The target was a transcriptional regulator from Methanobrevibacter.

Target sequence: MISKEEKLSLAAYVITSTYREKALTVLNENGTMIPKYIAEKCHVRSNHISKTLKELKTHDLIVCINEEAHKGRVYQITPLGCEIISLIPTIKGKTRTELNDLGEVEMK

Starting binder: NEEEDEEDEEERKLLKLAIKYLIIFIIIYIKELIEELIKEEDEEEIEEIIANIEEQIDQLKVNIKLLKNM

Folding the sequences together gives this model.
Amino acid sequence: MISKEEKLSLAAYVITSTYREKALTVLNENGTMIPKYIAEKCHVRSNHISKTLKELKTHDLIVCINEEAHKGRVYQITPLGCEIISLIPTIKGKTRTELNDLGEVEMK
Amino acid sequence: NEEEDEEDEEERKLLKLAIKYLIIFIIIYIKELIEELIKEEDEEEIEEIIANIEEQIDQLKVNIKLLKNM
Repeated sequence: MISKEEKLSLAAYVITSTYREKALTVLNENGTMIPKYIAEKCHVRSNHISKTLKELKTHDLIVCINEEAHKGRVYQITPLGCEIISLIPTIKGKTRTELNDLGEVEMK
Repeated sequence: NEEEDEEDEEERKLLKLAIKYLIIFIIIYIKELIEELIKEEDEEEIEEIIANIEEQIDQLKVNIKLLKNM
């Protein structure tokens, strides 16, 4: 069971890379997917998506359903991954509010 | 009232913590981009990596400014 602080750390980890955020979002919206389709939906090159999926899997945000396969590995978001995705709009909304109060440009 | 003030303080503490984590991961990402830059010889890829580093530096400055004013 991971702490609130650890969840914030994971959310920040995902936010920092648009590749991580896009891939996790696509999996959250579309369910079980192969890397080629994830890359197409994210508009991201295949080598970037391969690295990104490994990163997300290492942090238990996604799983590979068929680890034994040589080809056609299929990925799915975990309950933790879903929880982290749900935190992202809250964090981005609050930081945008603070930036607006300072008269700063919006964050990406 | 005091209950609302305590909740607002807790929310502010959590946001500060999230911003601190963002700063940490931006620094790590910049390090990774620099490591790729050292290995890369293609001019177009070098320009792309430099642009990414510049963007991350801008994001780092924004998040530091947020912390300073919170």

Nothing was tested at the bench, so all structures and effects on binding are computed predictions.

The first design was L15K/Q59D. Binder Leu15 lay against the target's Lys94, while Gln59 had no steady partner. In this variant, the predicted bond with the target was far weaker than in the starting binder, which remained the template. No reliable complex emerged. A lysine beside Lys94 could bring repulsion, although Q59D may have contributed too.

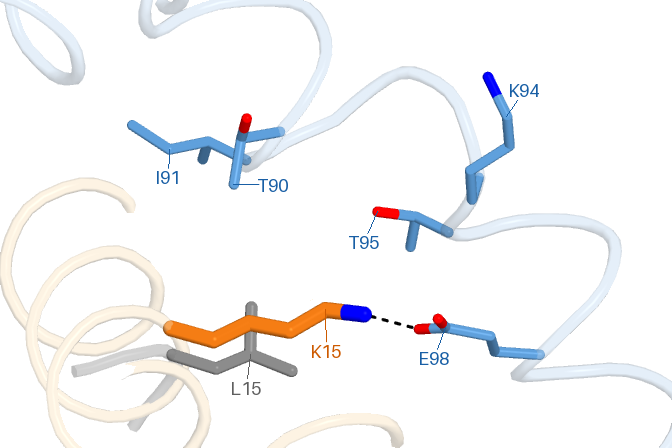
L15K near target Ile91, Lys94, Thr95 and Glu98, with the old side chain gray, the new one orange and target residues blue. Each close-up shows one of several predicted models, with close polar atoms joined by dashes; the text goes by what most predictions agree on, which may be fewer bonds.

L17W changed a helix 1 leucine that touched the target's Glu5 and Leu8. Placed in the template, it seemed strongly unfavorable to predicted binding. The binder could not be positioned with confidence, perhaps because tryptophan was too bulky for this spot.

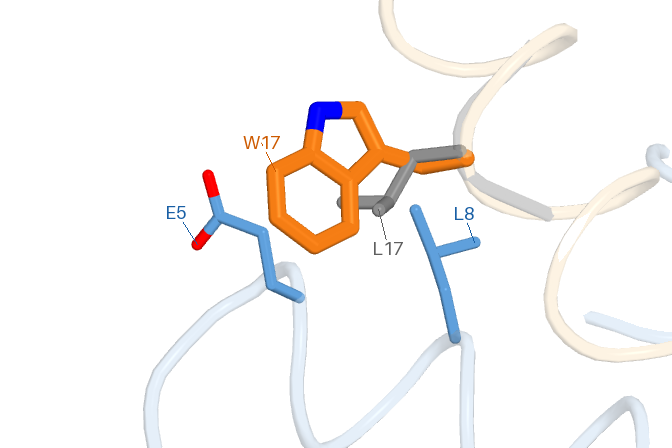
L17W beside target Glu5 and Leu8.

Y21V/L22Q altered two neighbors: Tyr21 rested on the target's Leu8 and Ser9, and Leu22 on its Ala12 and Ile15. Put simply, the pair made the modelled binder stick far less tightly. Its placement became uncertain. Losing the ring or setting a polar amide against a nonpolar patch could each explain that.

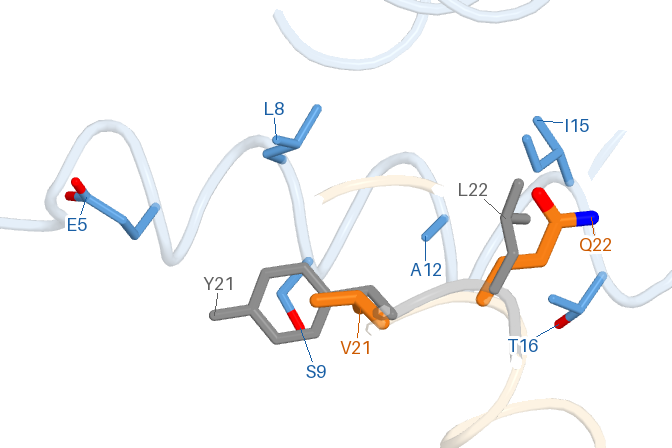
Y21V/L22Q with target Leu8, Ser9, Ala12 and Ile15.

L15E/K65R replaced the leucine on target Lys94 and a helix 2 lysine that formed a salt bridge with target Glu104. Afterward, the binder showed a large loss in predicted affinity, with no dependable binding mode. Both charges had now fared badly at position 15, suggesting a need for nonpolar contact with the stem of Lys94, though neither was tried alone.

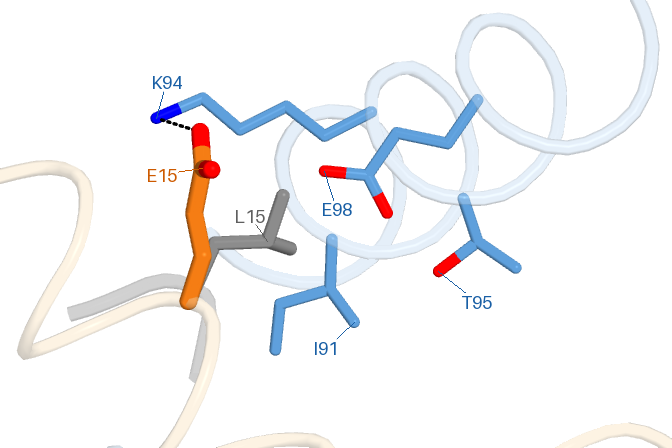
L15E near target Lys94 and Glu98.

Y21R exchanged only the tyrosine covering target Leu8 and Ser9. Computed affinity decreased sharply relative to the template, and the complex was poorly defined. A flexible, charged arginine was probably a poor substitute for a flat ring against leucine.

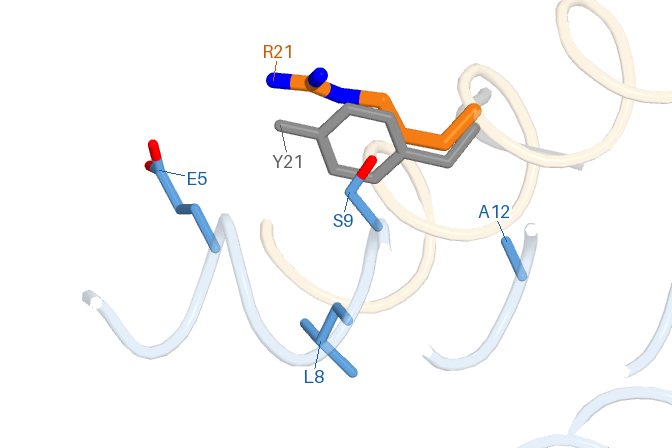
Y21R beside target Glu5, Leu8 and Ser9.

I24K changed a helix 1 isoleucine with no consistent target contact. The predicted bond was stronger, and this design became the template. Lys24 had no regular partner either, so contacts did not explain the gain. Removing exposed hydrophobic surface or offsetting the binder's many acidic residues may have helped.

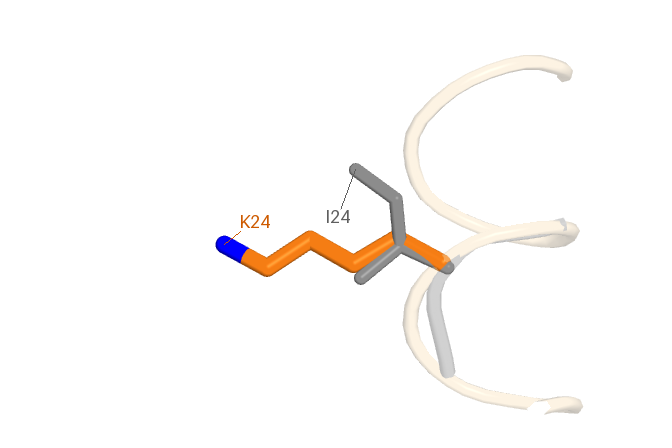
I24K, with no target residue close enough to draw.

Next came I19V/N69H, where Ile19 touched the target's Thr95 and Asn69 its Leu102. The pair seemed inconsequential for predicted binding and was not kept. Val19 only grazed Thr95, while His69 stayed on Leu102, suggesting some tolerance at both positions.

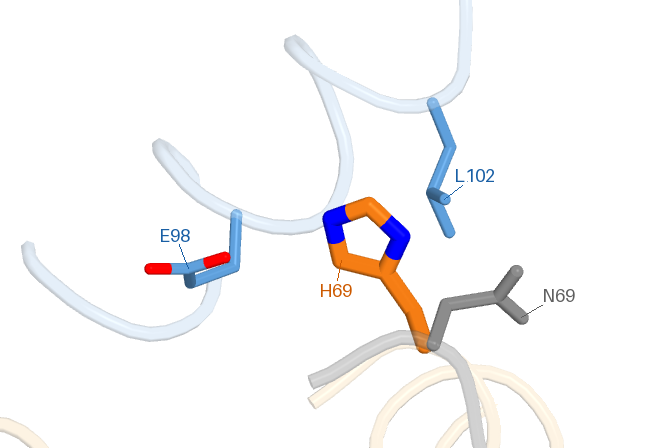
N69H near target Glu98 and Leu102.

L14Y replaced a leucine lying against the target's Lys4 and Leu8. The modelled binder stuck about as tightly as before, so the template stood. Tyr14 met the same residues, and its ring apparently fitted without adding anything useful.

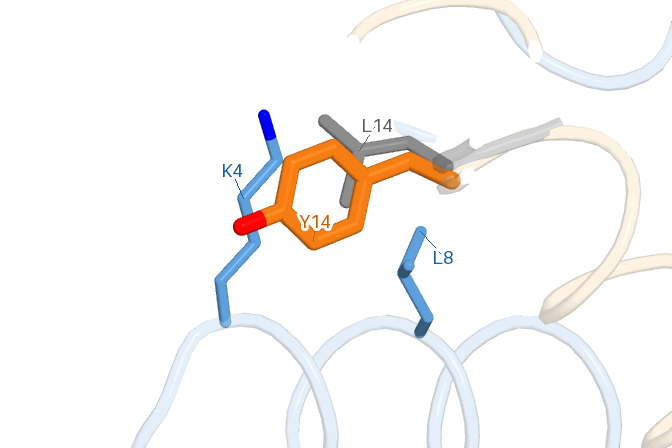
L14Y against target Lys4 and Leu8.

L15N/L22F/F25L changed the leucine on target Lys94, the leucine on target Ala12 and Ile15, and a phenylalanine spanning target Ser9, Ala12, Tyr13 and Thr16. After these replacements, predicted affinity showed a large loss, and no convincing complex was found. Polarity at 15, crowding at 22 and reduced coverage at 25 were all plausible causes.

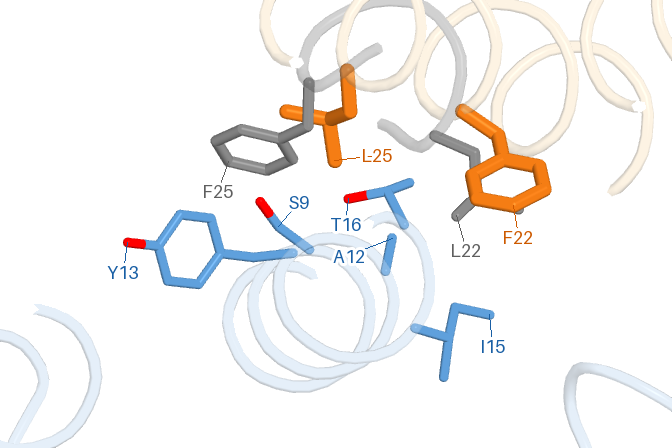
F25L and L22F with target Ala12, Tyr13, Ile15 and Thr16.

L14Y/F25I revisited the leucine on target Lys4 and Leu8 and the phenylalanine over target Ser9, Ala12, Tyr13 and Thr16. Computed affinity decreased greatly, leaving the binder's position unresolved. Since L14Y alone had been neutral in this template, F25I was the likely cause. A compact, branched side chain probably could not cover the surface the ring did.

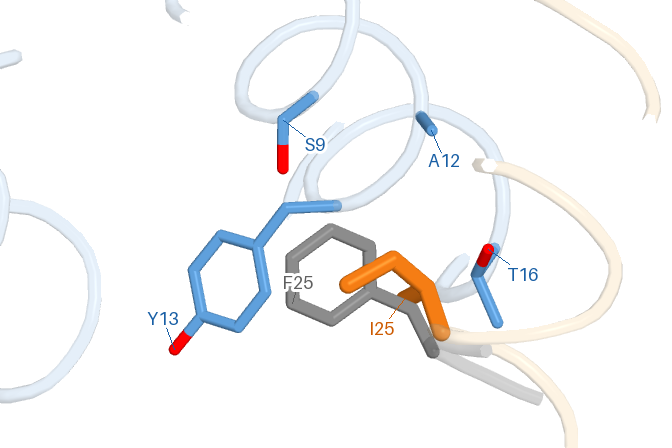
F25I facing target Ser9, Ala12, Tyr13 and Thr16.

In L15F/Y21F, the outgoing leucine touched target Lys94 and the outgoing tyrosine target Leu8 and Ser9. The predicted bond was stronger than in the template, and both replacements were carried forward. Phe15 reached the target's Thr95 and Glu98 as well as Lys94, while Phe21 kept the tyrosine's partners. Broader packing or shedding a hydroxyl beside a nonpolar surface could have helped.

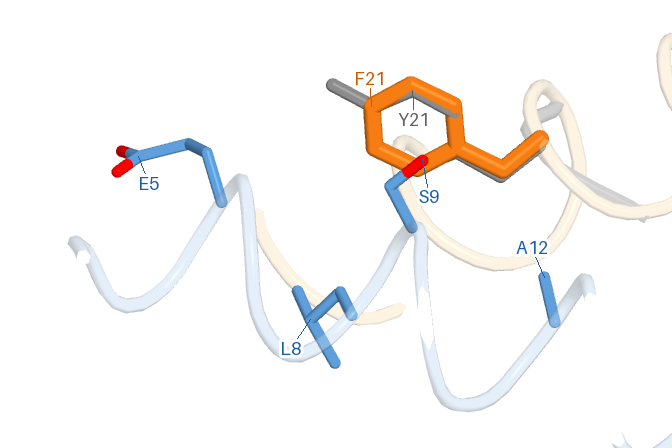
Y21F beside target Leu8 and Ser9.

E10R/L14I/V62I involved Glu10, which had no steady partner, Leu14 on the target's Lys4 and Leu8, and Val62 on its Leu99. The set seemed unfavorable to predicted binding and was dropped. Arg10 found no partner, both isoleucines kept the old contacts, and binder Leu17 picked up target Leu8. These contacts did not account for the decline.

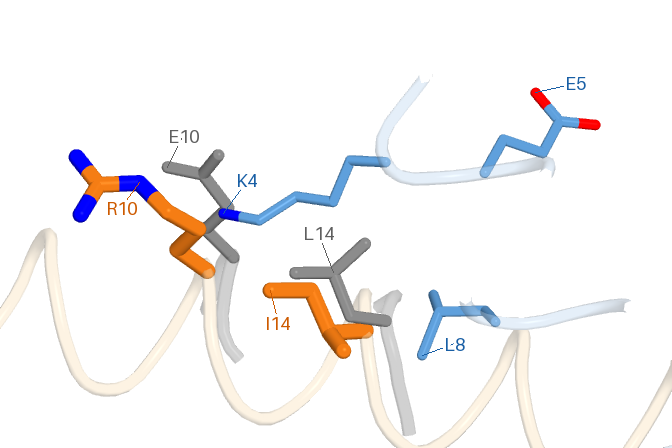
L14I and E10R near target Lys4, Glu5 and Leu8.

A18V/N52L/N69H changed Ala18, which only brushed the target's Leu8 and Ala12, Asn52, which grazed its Tyr19, and Asn69 on its Leu102. Together they made the modelled binder stick more tightly, giving a new template. Val18 packed against target Leu8 and Ile91, Leu52 settled on Tyr19, and His69 stayed on Leu102, while binder Leu66 lost target Thr95. Filling loose spots with nonpolar side chains was a likely benefit, though no replacement was isolated.

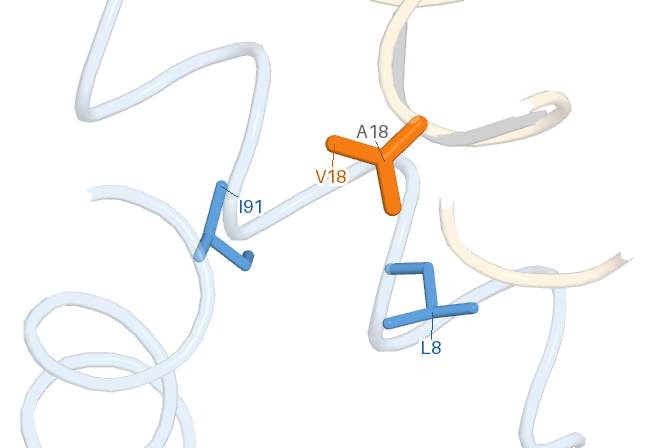
A18V with target Leu8 and Ile91.

I34K/E47K replaced one residue in each binder helix, neither in regular contact with the target. Afterward, the binder showed a gain in predicted affinity, and both lysines joined the template. They made no lasting target contacts either. As with I24K, a more polar surface or less negative net charge might have been responsible.

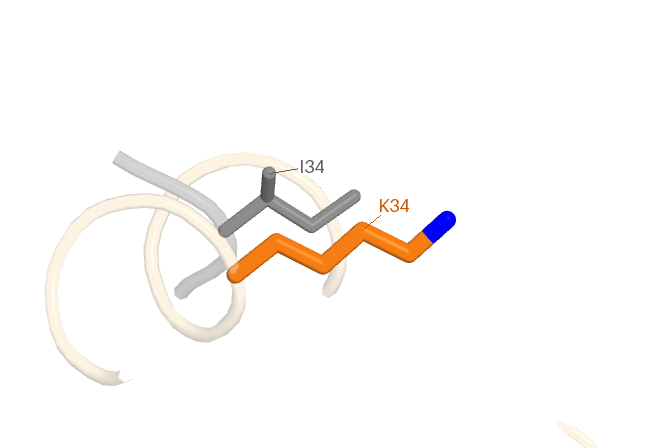
I34K, with no target residue within drawing range.

E32K/E44D changed Glu32, which sat near the like-charged target Glu55, and Glu44, which hardly reached target Arg45. Computed affinity roughly matched the template, which was retained. Lys32 formed a salt bridge with Glu55, and Asp44 remained marginal. The new ion pair may have been worth little because water screens exposed charges.

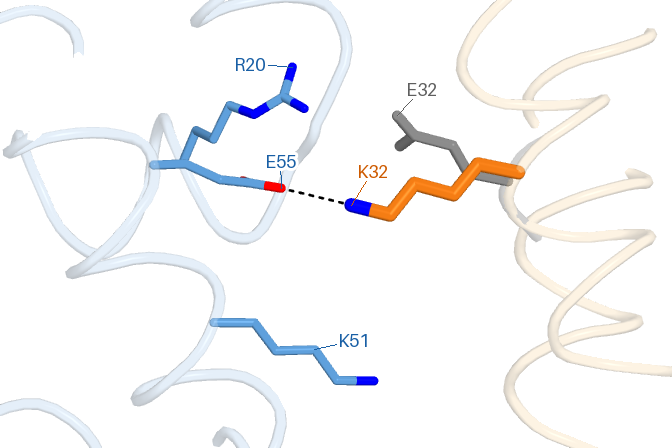
E32K near target Arg20, Lys51 and Glu55.

K65L replaced a lysine that, in this template, lay against target Leu102. The predicted bond was about as strong as before, and the replacement was not adopted. Leu65 also rested on Leu102, so the lysine's hydrocarbon stem had probably been doing the same job.

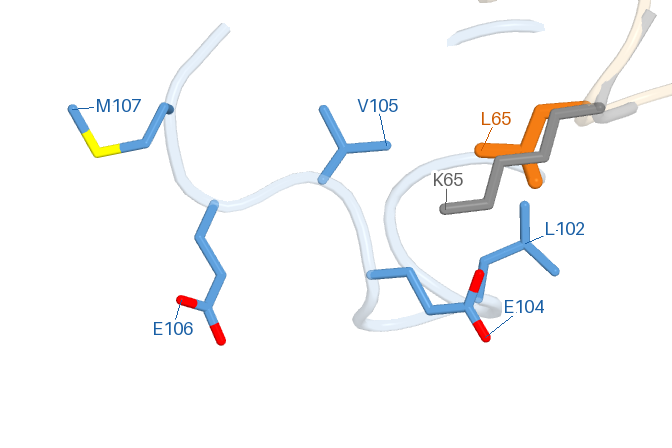
K65L near target Leu102 and Glu104.

F15L/E43K/L66I changed Phe15 on the target's Lys94, Thr95 and Glu98, Glu43 with no steady partner, and Leu66 on the target's Glu98 and Leu99. The combination seemed inconsequential for predicted binding and was set aside. Leu15 lost Thr95, Lys43 stayed unpaired, and Ile66 kept both partners. Binder Arg12 gained a salt bridge with target Glu98, possibly offsetting the lost packing.

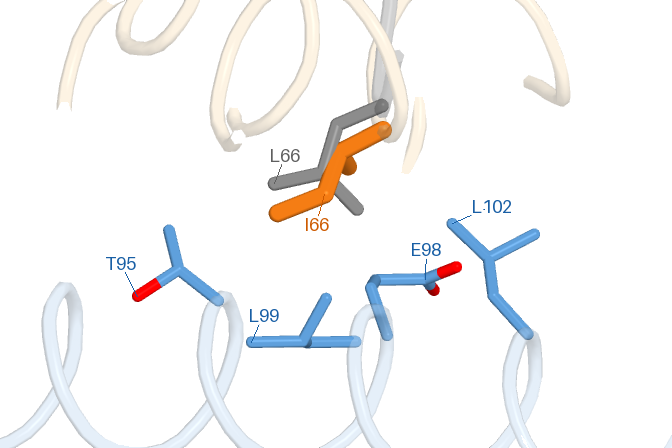
L66I beside target Glu98 and Leu99.

F15L/H69N restored two starting residues, removing the ring on target Lys94, Thr95 and Glu98 and the histidine on target Leu102. The modelled binder stuck much as before, and the template was unchanged. Leu15 touched only Lys94 and Asn69 kept Leu102. Binder Lys65 lost Leu102, while binder Arg12 again paired with Glu98. Neither Phe15 nor His69 appeared essential, hinting that their companion replacements mattered more in the earlier gains.

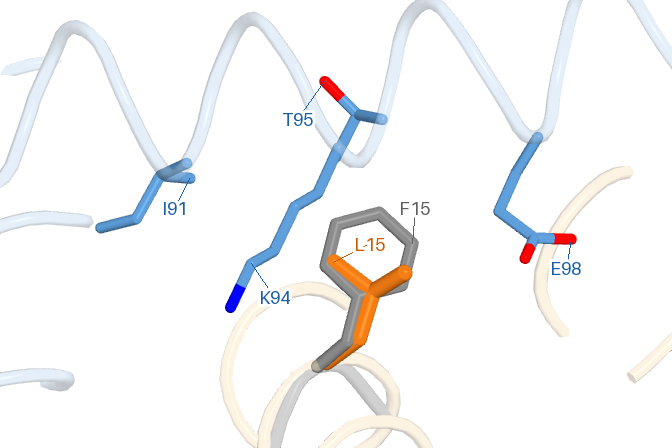
F15L near target Lys94, Thr95 and Glu98.

L22Y/E45D replaced the leucine on target Ala12 and Ile15, and a glutamate that packed and formed a salt bridge with target Arg45 while hydrogen bonding to target His48. Afterward, the binder showed a large loss in predicted affinity. Tyr22 touched Ile15 and Thr16 but left Ala12. Asp45 kept Arg45 but lost the hydrogen bond, and binder Glu48 lost its own bridge to Arg45. An oversized ring, a shortened acid or both could have been responsible.

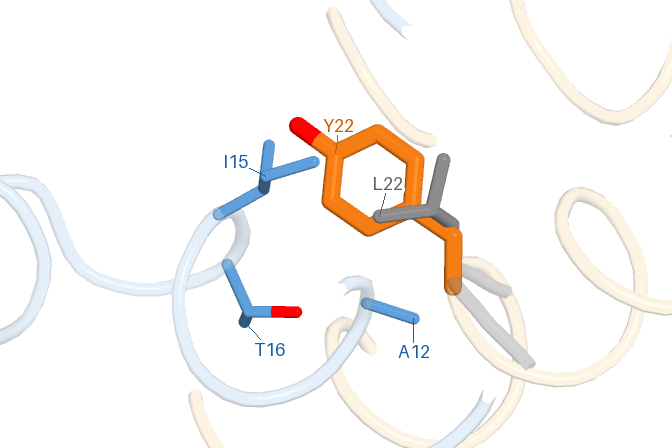
L22Y against target Ala12, Ile15 and Thr16.

The best design overall was the template reached with I34K/E47K, carrying L15F/A18V/Y21F/I24K/I34K/E47K/N52L/N69H in all. It was predicted to bind far better than the starting binder, with a confidently modelled interface.

Final binder: NEEEDEEDEEERKLFKLVIKFLIKFIIIYIKELKEELIKEEDEEEIKEIIALIEEQIDQLKVNIKLLKHM

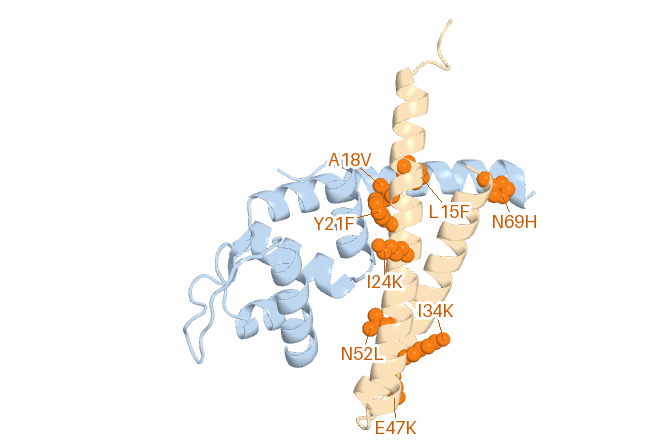
The whole final complex, with the target pale blue, the binder pale orange and side chains that differ from the start as orange spheres.

The predictions favored a nonpolar face on binder helix 1, laid along the target from Lys4 to Thr16. That meant leucine or tyrosine at 14, leucine at 17, valine at 18, an aromatic ring at 21, leucine at 22 and phenylalanine at 25, with Tyr29 reaching target Thr16 and Ser17. Position 15 accepted leucine or phenylalanine against target Lys94.

On helix 2, the favored design put Leu52 on target Tyr19 and full-length glutamates at 45 and 48 beside target Arg45 and His48. Binder positions 62, 65, 66 and 69 covered target Glu98, Leu99 and Leu102, with the last three tolerating some variation. Away from the interface, lysines at 24, 34 and 47 accompanied predicted gains, though designs adding lysine at 32 or 43 brought none.

The clearest things to avoid, by these predictions, were tryptophan at 17, arginine at 21 and isoleucine at 25. Polar or charged residues at 15 and departures from leucine at 22 also appeared only in much weaker designs, but always alongside other replacements, so those cautions were less certain.